Designing a minibinder against an Actinocrinis STAS domain-containing protein

The target was a STAS domain-containing protein from Actinocrinis.

Target sequence: MQPSKSQGACARPVGTEVSEDCDGASVVSRLRIWNSGGNLWHLSGQADLSTEPVLRAAMRSVSAAGGGLVLDCGELSFIDVASLRAIARTACGLGTPVTVNGANETLRRAWSLLDLHAAAPNVEFST

Starting binder sequence: SSQAEIERIFKEQYKMMEELLELAEELEPTIKKRYPESYVKEMRRRQKDLKKKGDEVEKQGPTEESLEEFLEEMQKLKDLLFVPN

Computed backbone of the complex, before any changes:
Amino acid sequence: MQPSKSQGACARPVGTEVSEDCDGASVVSRLRIWNSGGNLWHLSGQADLSTEPVLRAAMRSVSAAGGGLVLDCGELSFIDVASLRAIARTACGLGTPVTVNGANETLRRAWSLLDLHAAAPNVEFST
Amino acid sequence: SSQAEIERIFKEQYKMMEELLELAEELEPTIKKRYPESYVKEMRRRQKDLKKKGDEVEKQGPTEESLEEFLEEMQKLKDLLFVPN
């Protein structure tokens, strides 16, 4: 779901949460996150407002497991700022070294410009 | 002490504004492909408002209040970015 809000008490009755413009409204999230063993976690797809619950659940699992984190972003196509901040908060809370793989130069620049180095000083980018 | 610190912070943040505006400009073609024109127009408006605010504060000299307002404008633009990977 795009971050365009459908606010307002609806004069139209439809109880519908219309992702009416969202055909093929699949239950499959645009963001996939999985652990492939140990502390290695993978992001694939797109992270935005519509995928926030998926990211939040994964970050809770990372936090609960403890022990470092290696985050592979090689299949990540897009990420919004709120999702980057959630990752940074999780990484900071771990307190151990966190490595991010597969982030391109634009993502690294954005991380810096959003002051996420300060928010999560234990994050290091690989490659 | 307080005024000198405010001026130091503003100088650093003005430079960061310039880099943020540059990044936003670079990201616009990608965002345009995925989001409606109204979203792109909002991004452009935020860029203009931010630059205008930064220039006004630079010209007048920052105060605690105007620095805070400048940082808020920076945050509004930051919140609209999507970063391709």

All structures and binding effects described here were computed, not measured.

The first variant carried E19V, in the binder's first helix, where E19 lay against target L113. Predicted binding showed a large loss relative to the starting design. V19 still touched L113, and contacts even appeared elsewhere, so the interface did not explain the loss. Valine's poor fit to helices may have contributed. The change was dropped.

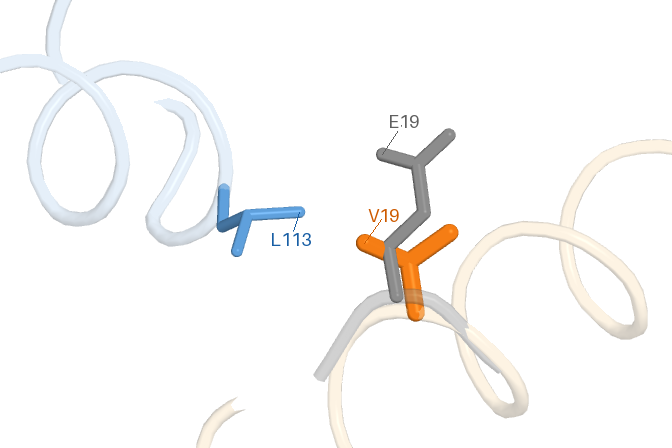
E19V beside target L113, with the old side chain in gray, the new one in orange and the target in blue. These views use one predicted model apiece and draw its polar contacts as dashes; some don't hold up in repeat predictions, and the text doesn't count them.

The next variant combined L27R and P84I. Binder L27 grazed target T106, while P84, in the short terminal strand, rested on target F78 and hydrogen-bonded through its backbone to target N104. With these changes, the binder was predicted to hold the target far less firmly. No reliable pose emerged, neither change could be singled out, and both were discarded.

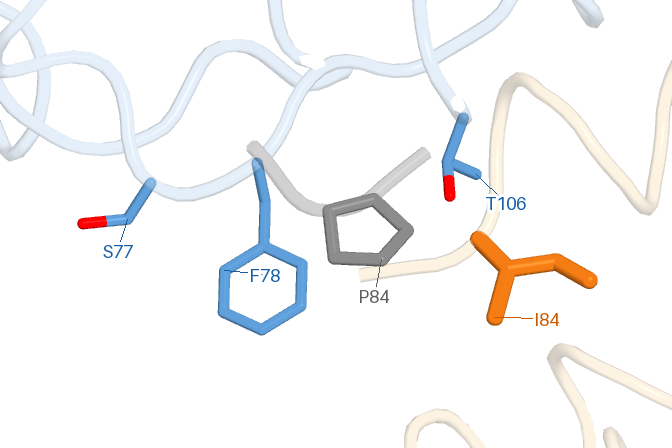
P84I overlaid on the earlier pose, with target S77, F78 and T106.

L81F changed the loop residue before that strand, which only brushed target I79, D80 and V81. The computed verdict was stabilizing for binding, and this became the best design so far. Binder F81 formed a backbone hydrogen bond with target V81. Because the bond joined main-chain atoms, the ring probably helped indirectly, by positioning the loop.

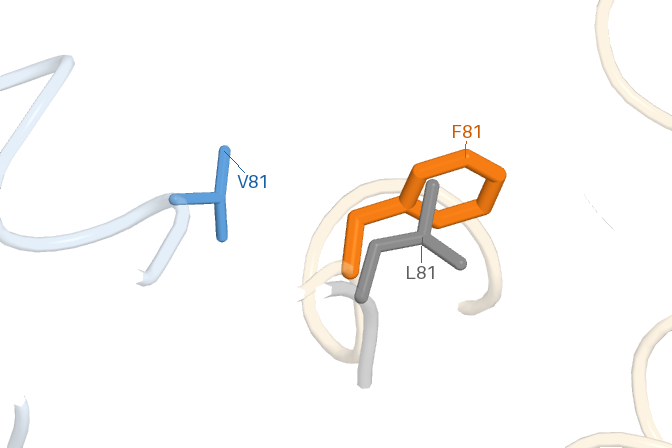
L81F beside target V81.

V83L and N85I altered the binder's tail. V83 paired with the backbone of target I79 and touched target T106, L107 and A110, while N85 hydrogen-bonded to the target backbone at C73, L76, S77, G102 and N104. In silico, the pair looked like a severe downgrade. The pose shifted, L83 had no lasting contact, and I85 lay against target L49. Isoleucine cannot reproduce asparagine's side-chain hydrogen bonds, a plausible cause, although the larger leucine may also have fitted poorly.

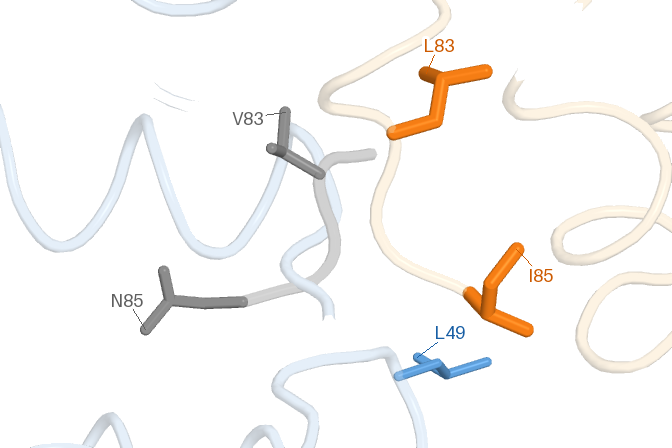
V83L and N85I with target L49, the old binder overlaid on the new pose.

E58Y changed a residue in the binder's second helix that had no stable target contact. In this variant, the modelled interaction was roughly preserved. Y58 did not engage the target either, which probably explains the indifference, and E58 was retained.

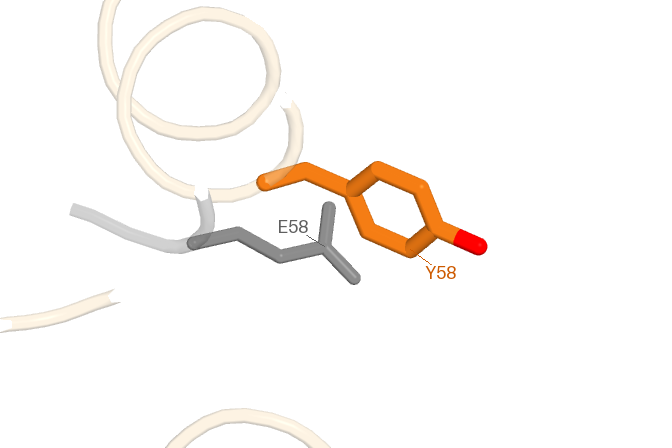
E58Y, with no target residue close enough to draw.

E19V was then combined with K78R and D79N in the third helix. Binder E19 touched target L113, K78 touched target L114 and formed a salt bridge with target D115, and D79 formed one with target R85. Bearing these changes, the binder was expected to bind far less strongly than the best design so far. It could not be placed with confidence. E19V, already costly alone, may have been sufficient.

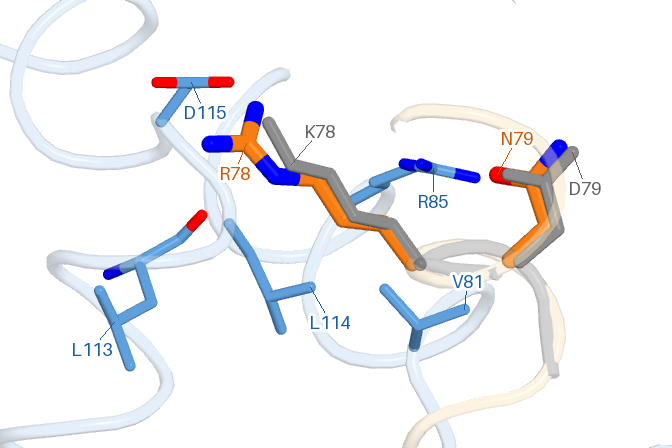
K78R and D79N overlaid on the earlier pose, with target R85, L114 and D115.

L27Y and N85I replaced the binder leucine near target T106 and the asparagine bonded to the target's backbone. Predicted binding suffered a large loss, and no dependable pose was found. Both variants containing N85I had now fared badly, suggesting a need for the asparagine, though neither isolated it.

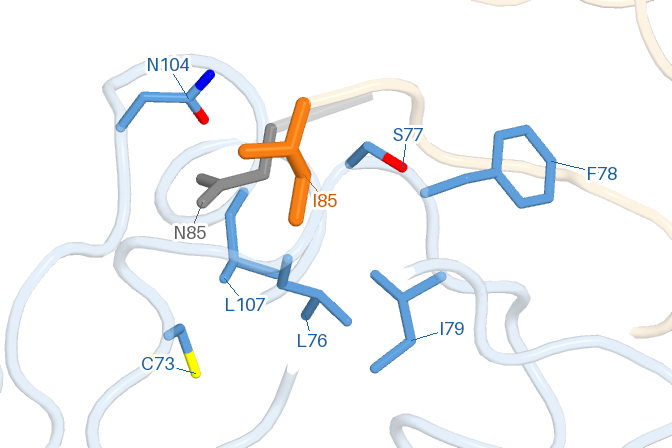
N85I among target C73, L76, S77, N104 and L107.

E26R reversed the charge of a binder residue salt-bridged to target R109, while F81Y added a hydroxyl to the residue bonded to target V81. With both, the modelled binder held the target much less firmly. The pose was too uncertain to interpret. Repulsion between the arginines was possible, but so was a cost from the hydroxyl.

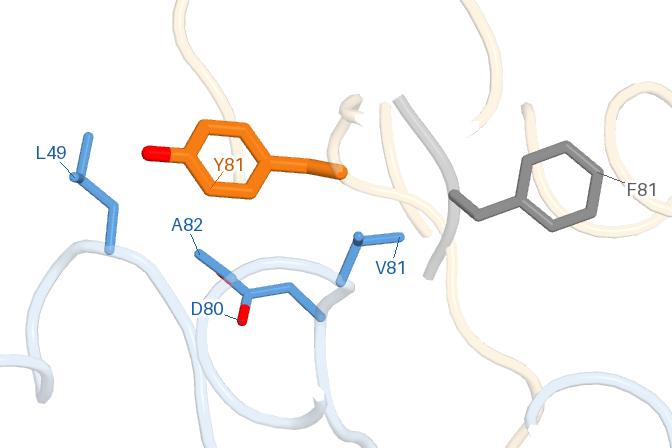
F81Y near target L49, D80, V81 and A82.

T30L and N85H changed a binder threonine that skimmed target F78 and the hydrogen-bonding terminal asparagine. The computed verdict was destabilizing for binding. L30 made no persistent contact. H85 kept bonds to target L76, S77, G102 and N104 but lost C73, and binder V83 left target A110. Histidine appeared to be a partial substitute for asparagine, though T30L may have shared the cost.

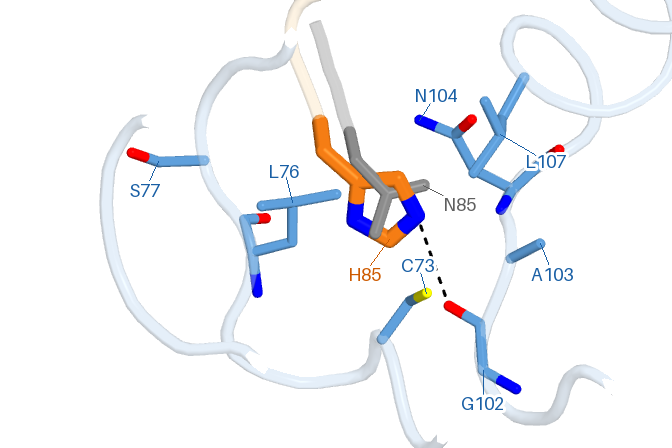
N85H among target C73, L76, S77, G102 and N104.

K78R, F81L and F82Y came together. Binder K78 contacted target L114 and D115, F81 bonded to target V81, and F82 lay on target F78 and D80. Checked in silico, the combination looked like a downgrade. R78 exchanged the salt bridge for a bond to the backbone of target L113, Y82 lay on target D48 and D80, and L81 lost the backbone bond. Undoing the earlier L81F gain was a likely contributor.

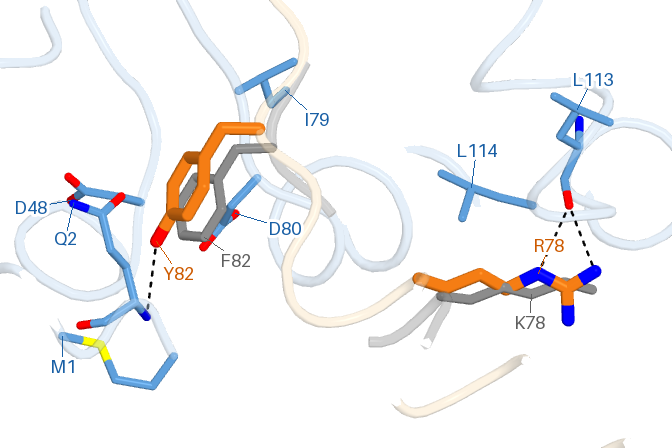
K78R and F82Y with target D48, D80, L113 and L114.

D79N was next tested alone, neutralizing the binder's partner for target R85. The predicted interaction was essentially preserved. N79 still hydrogen-bonded to R85, suggesting that a neutral polar group sufficed here. The L81F design remained the best so far.

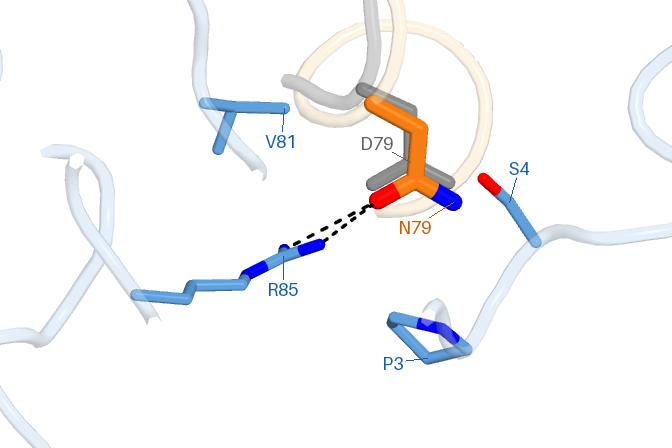
D79N near target V81 and R85.

L23T and E26R both lay in the binder's first helix, where L23 nestled against target R109, A110 and L113 and E26 paired with R109. Bearing them, the binder was predicted to bind much less strongly. Neither new residue kept a stable contact. Threonine was probably too small and polar for the hydrophobic patch, and arginine faced a like charge, but their shares could not be separated.

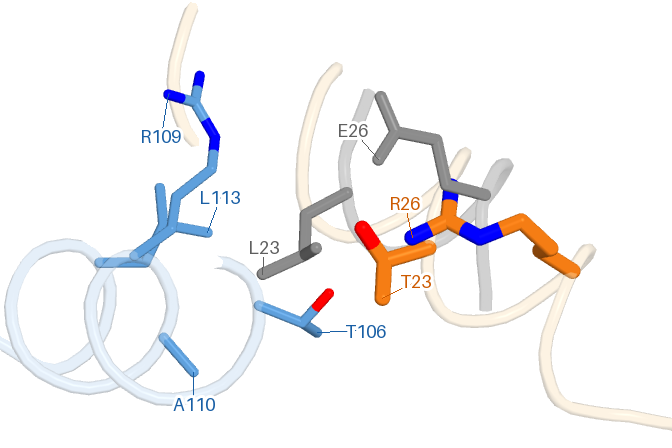
L23T and E26R facing target T106, R109, A110 and L113.

E26I removed the same binder glutamate from beside target R109, while Q75A shortened a third-helix residue that grazed target R85. Computed binding was about level with the best design so far, and neither change was kept. I26 only brushed R109, and A75 made no lasting contact. The salt bridge therefore seemed dispensable, unless Q75A offset its loss.

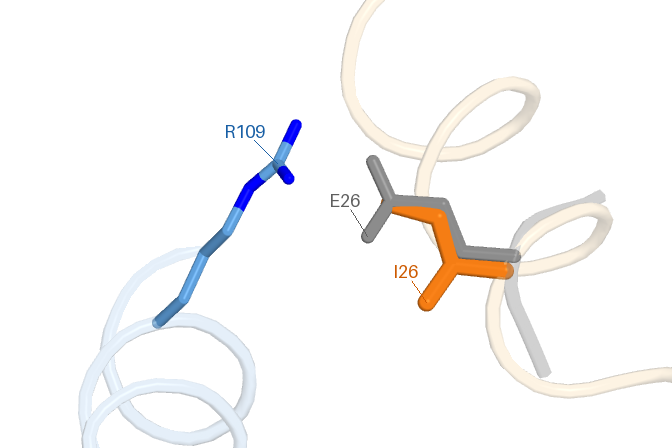
E26I beside target R109.

M16L, L20F and K78R followed. Binder M16 rested on target L113, L20 lightly touched it, and K78 contacted target L114 and D115. With these changes, the modelled binder held the target far less firmly. L16 scarcely reached L113, F20 pressed against L113 and L114, and R78 kept L114 but lost the salt bridge. That loss, or crowding by the ring, may have outweighed the added packing.

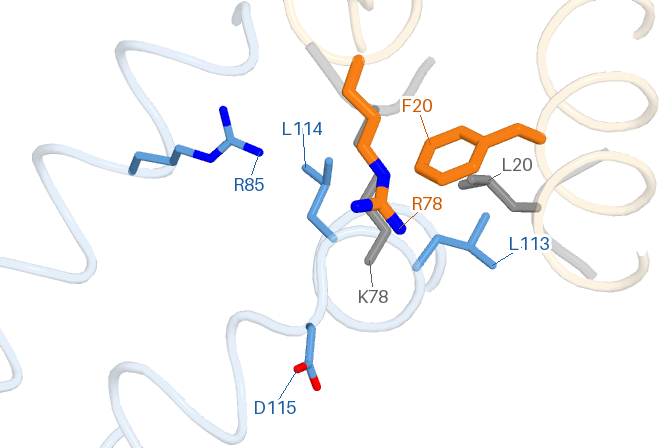
K78R and L20F with target R85, L113, L114 and D115.

P84V changed the strand residue whose backbone bonded to target N104. The computed verdict was stabilizing, making this the best design so far. Binder V84 kept the bond, while V83 and N85 lost their packing against target A110 and L107, respectively. The contacts did not explain the gain, although valine's preference for strands may have helped.

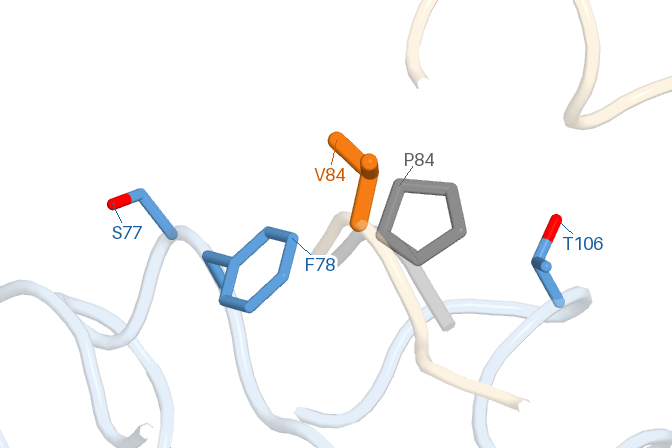
P84V near target S77, F78 and T106.

The next variant combined M74R, F82G and the reversion V84P. Binder M74 had no regular target contact, F82 lay on target F78 and D80, and V84 bonded to target N104. In silico, this looked like an upgrade, and all three changes were carried forward. R74 made no stable contact, G82 only skimmed the target strand, and P84 kept its bond. Elsewhere, binder T30, K78 and V83 gained contacts with target F78, L113 and A110, respectively. Glycine may have let the binder settle better, though its effect was not isolated.

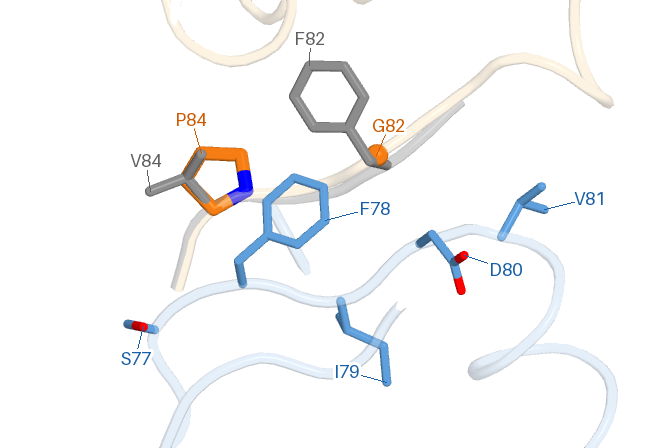
V84P and F82G along target S77, F78, I79, D80 and V81.

K59E changed a second-helix residue without a stable target contact, and G82F restored the ring where glycine grazed target F78, I79 and D80. In this variant, the predicted interaction was greatly weakened. Binder F82 again lay on target F78 and D80, while binder P84 gained contact with F78 but lost its bond to target N104. The ring may have displaced the tail, although a cost from K59E could not be excluded.

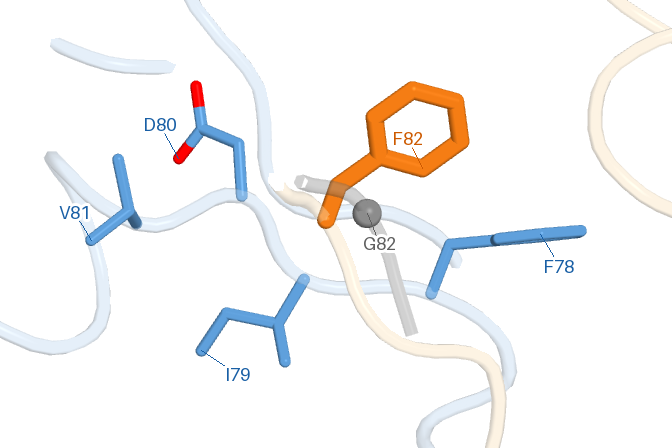
G82F with target F78, I79, D80 and V81, the old binder overlaid on the new pose.

E26W placed a large aromatic residue where binder E26 paired with target R109. Bearing it, the binder was expected to bind far less strongly. W26 lay against target T106, binder R34 lost a salt bridge with target D48, and binder N85 lost packing against target N104. Since the E26I variant had been tolerated, bulk was a likelier cause than the missing charge.

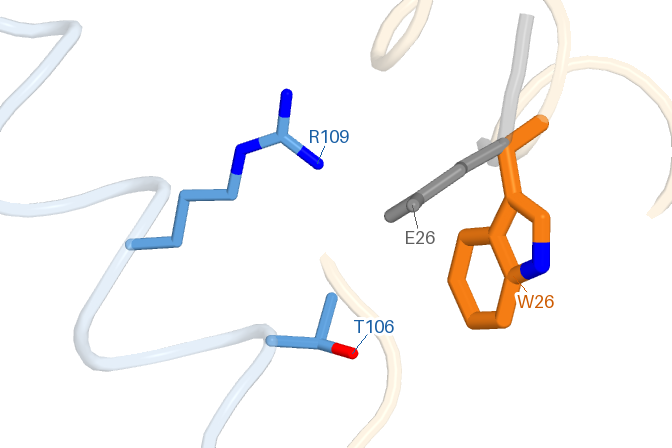
E26W near target T106 and R109.

M16K and K78L moved a positive charge between binder helices. M16 now only brushed target L113 and D115, while K78 bonded to the L113 backbone, touched target L114 and paired with D115. Predicted binding showed a gain over the best design so far, and both changes were kept. K16 took over the salt bridge, L78 retained the L114 contact, and binder R74 supplied the bond to L113, although binder F81 and V83 lost some packing. Dividing one lysine's roles among separate residues plausibly suited this mixed surface.

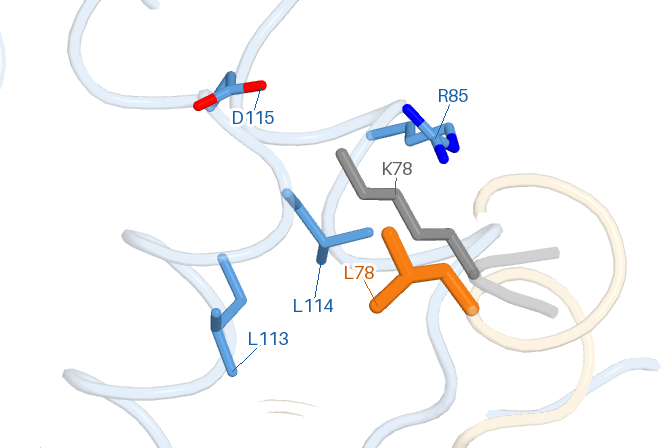
K78L with target R85, L113, L114 and D115.

This variant was the best overall, with far better predicted binding than the start. It carried M16K, M74R, K78L, L81F and F82G, and its interface was modelled with confidence.

Final binder sequence: SSQAEIERIFKEQYKKMEELLELAEELEPTIKKRYPESYVKEMRRRQKDLKKKGDEVEKQGPTEESLEEFLEERQKLLDLFGVPN

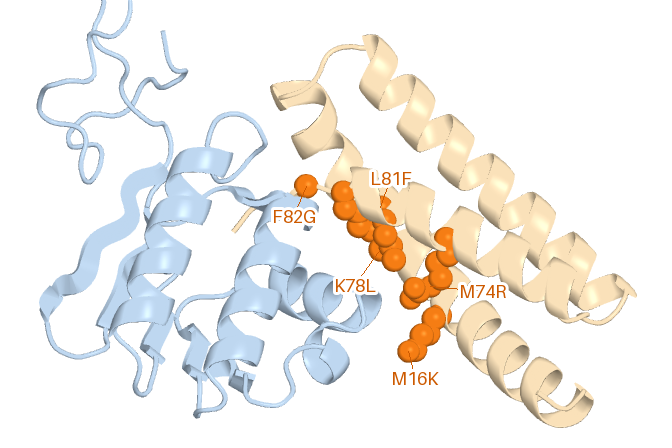
The final complex, with the target pale blue, the binder pale orange and side chains that differ from the start as orange spheres.

The predictions favored a binder whose tail satisfied the target's backbone. Binder F81 bonded to target V81, binder V83 paired with target I79 while packing against T106 and L107, and binder N85 offered its amide to the surrounding target loops. Glycine was favored at binder position 82 in the combinations tried, and either proline or valine served at 84.

Along the binder's helices, the predictions favored leucines at 23 and 78 against target A110, L113 and L114, with K16 reaching target D115 and R74 bonding to the L113 backbone. Glutamate was preferred at binder position 19, and either aspartate or asparagine at 79 suited target R85. The clearest changes to avoid were E19V and E26W. Variants containing E26R, K78R or a replacement for N85 also consistently lost predicted binding, though always alongside other changes.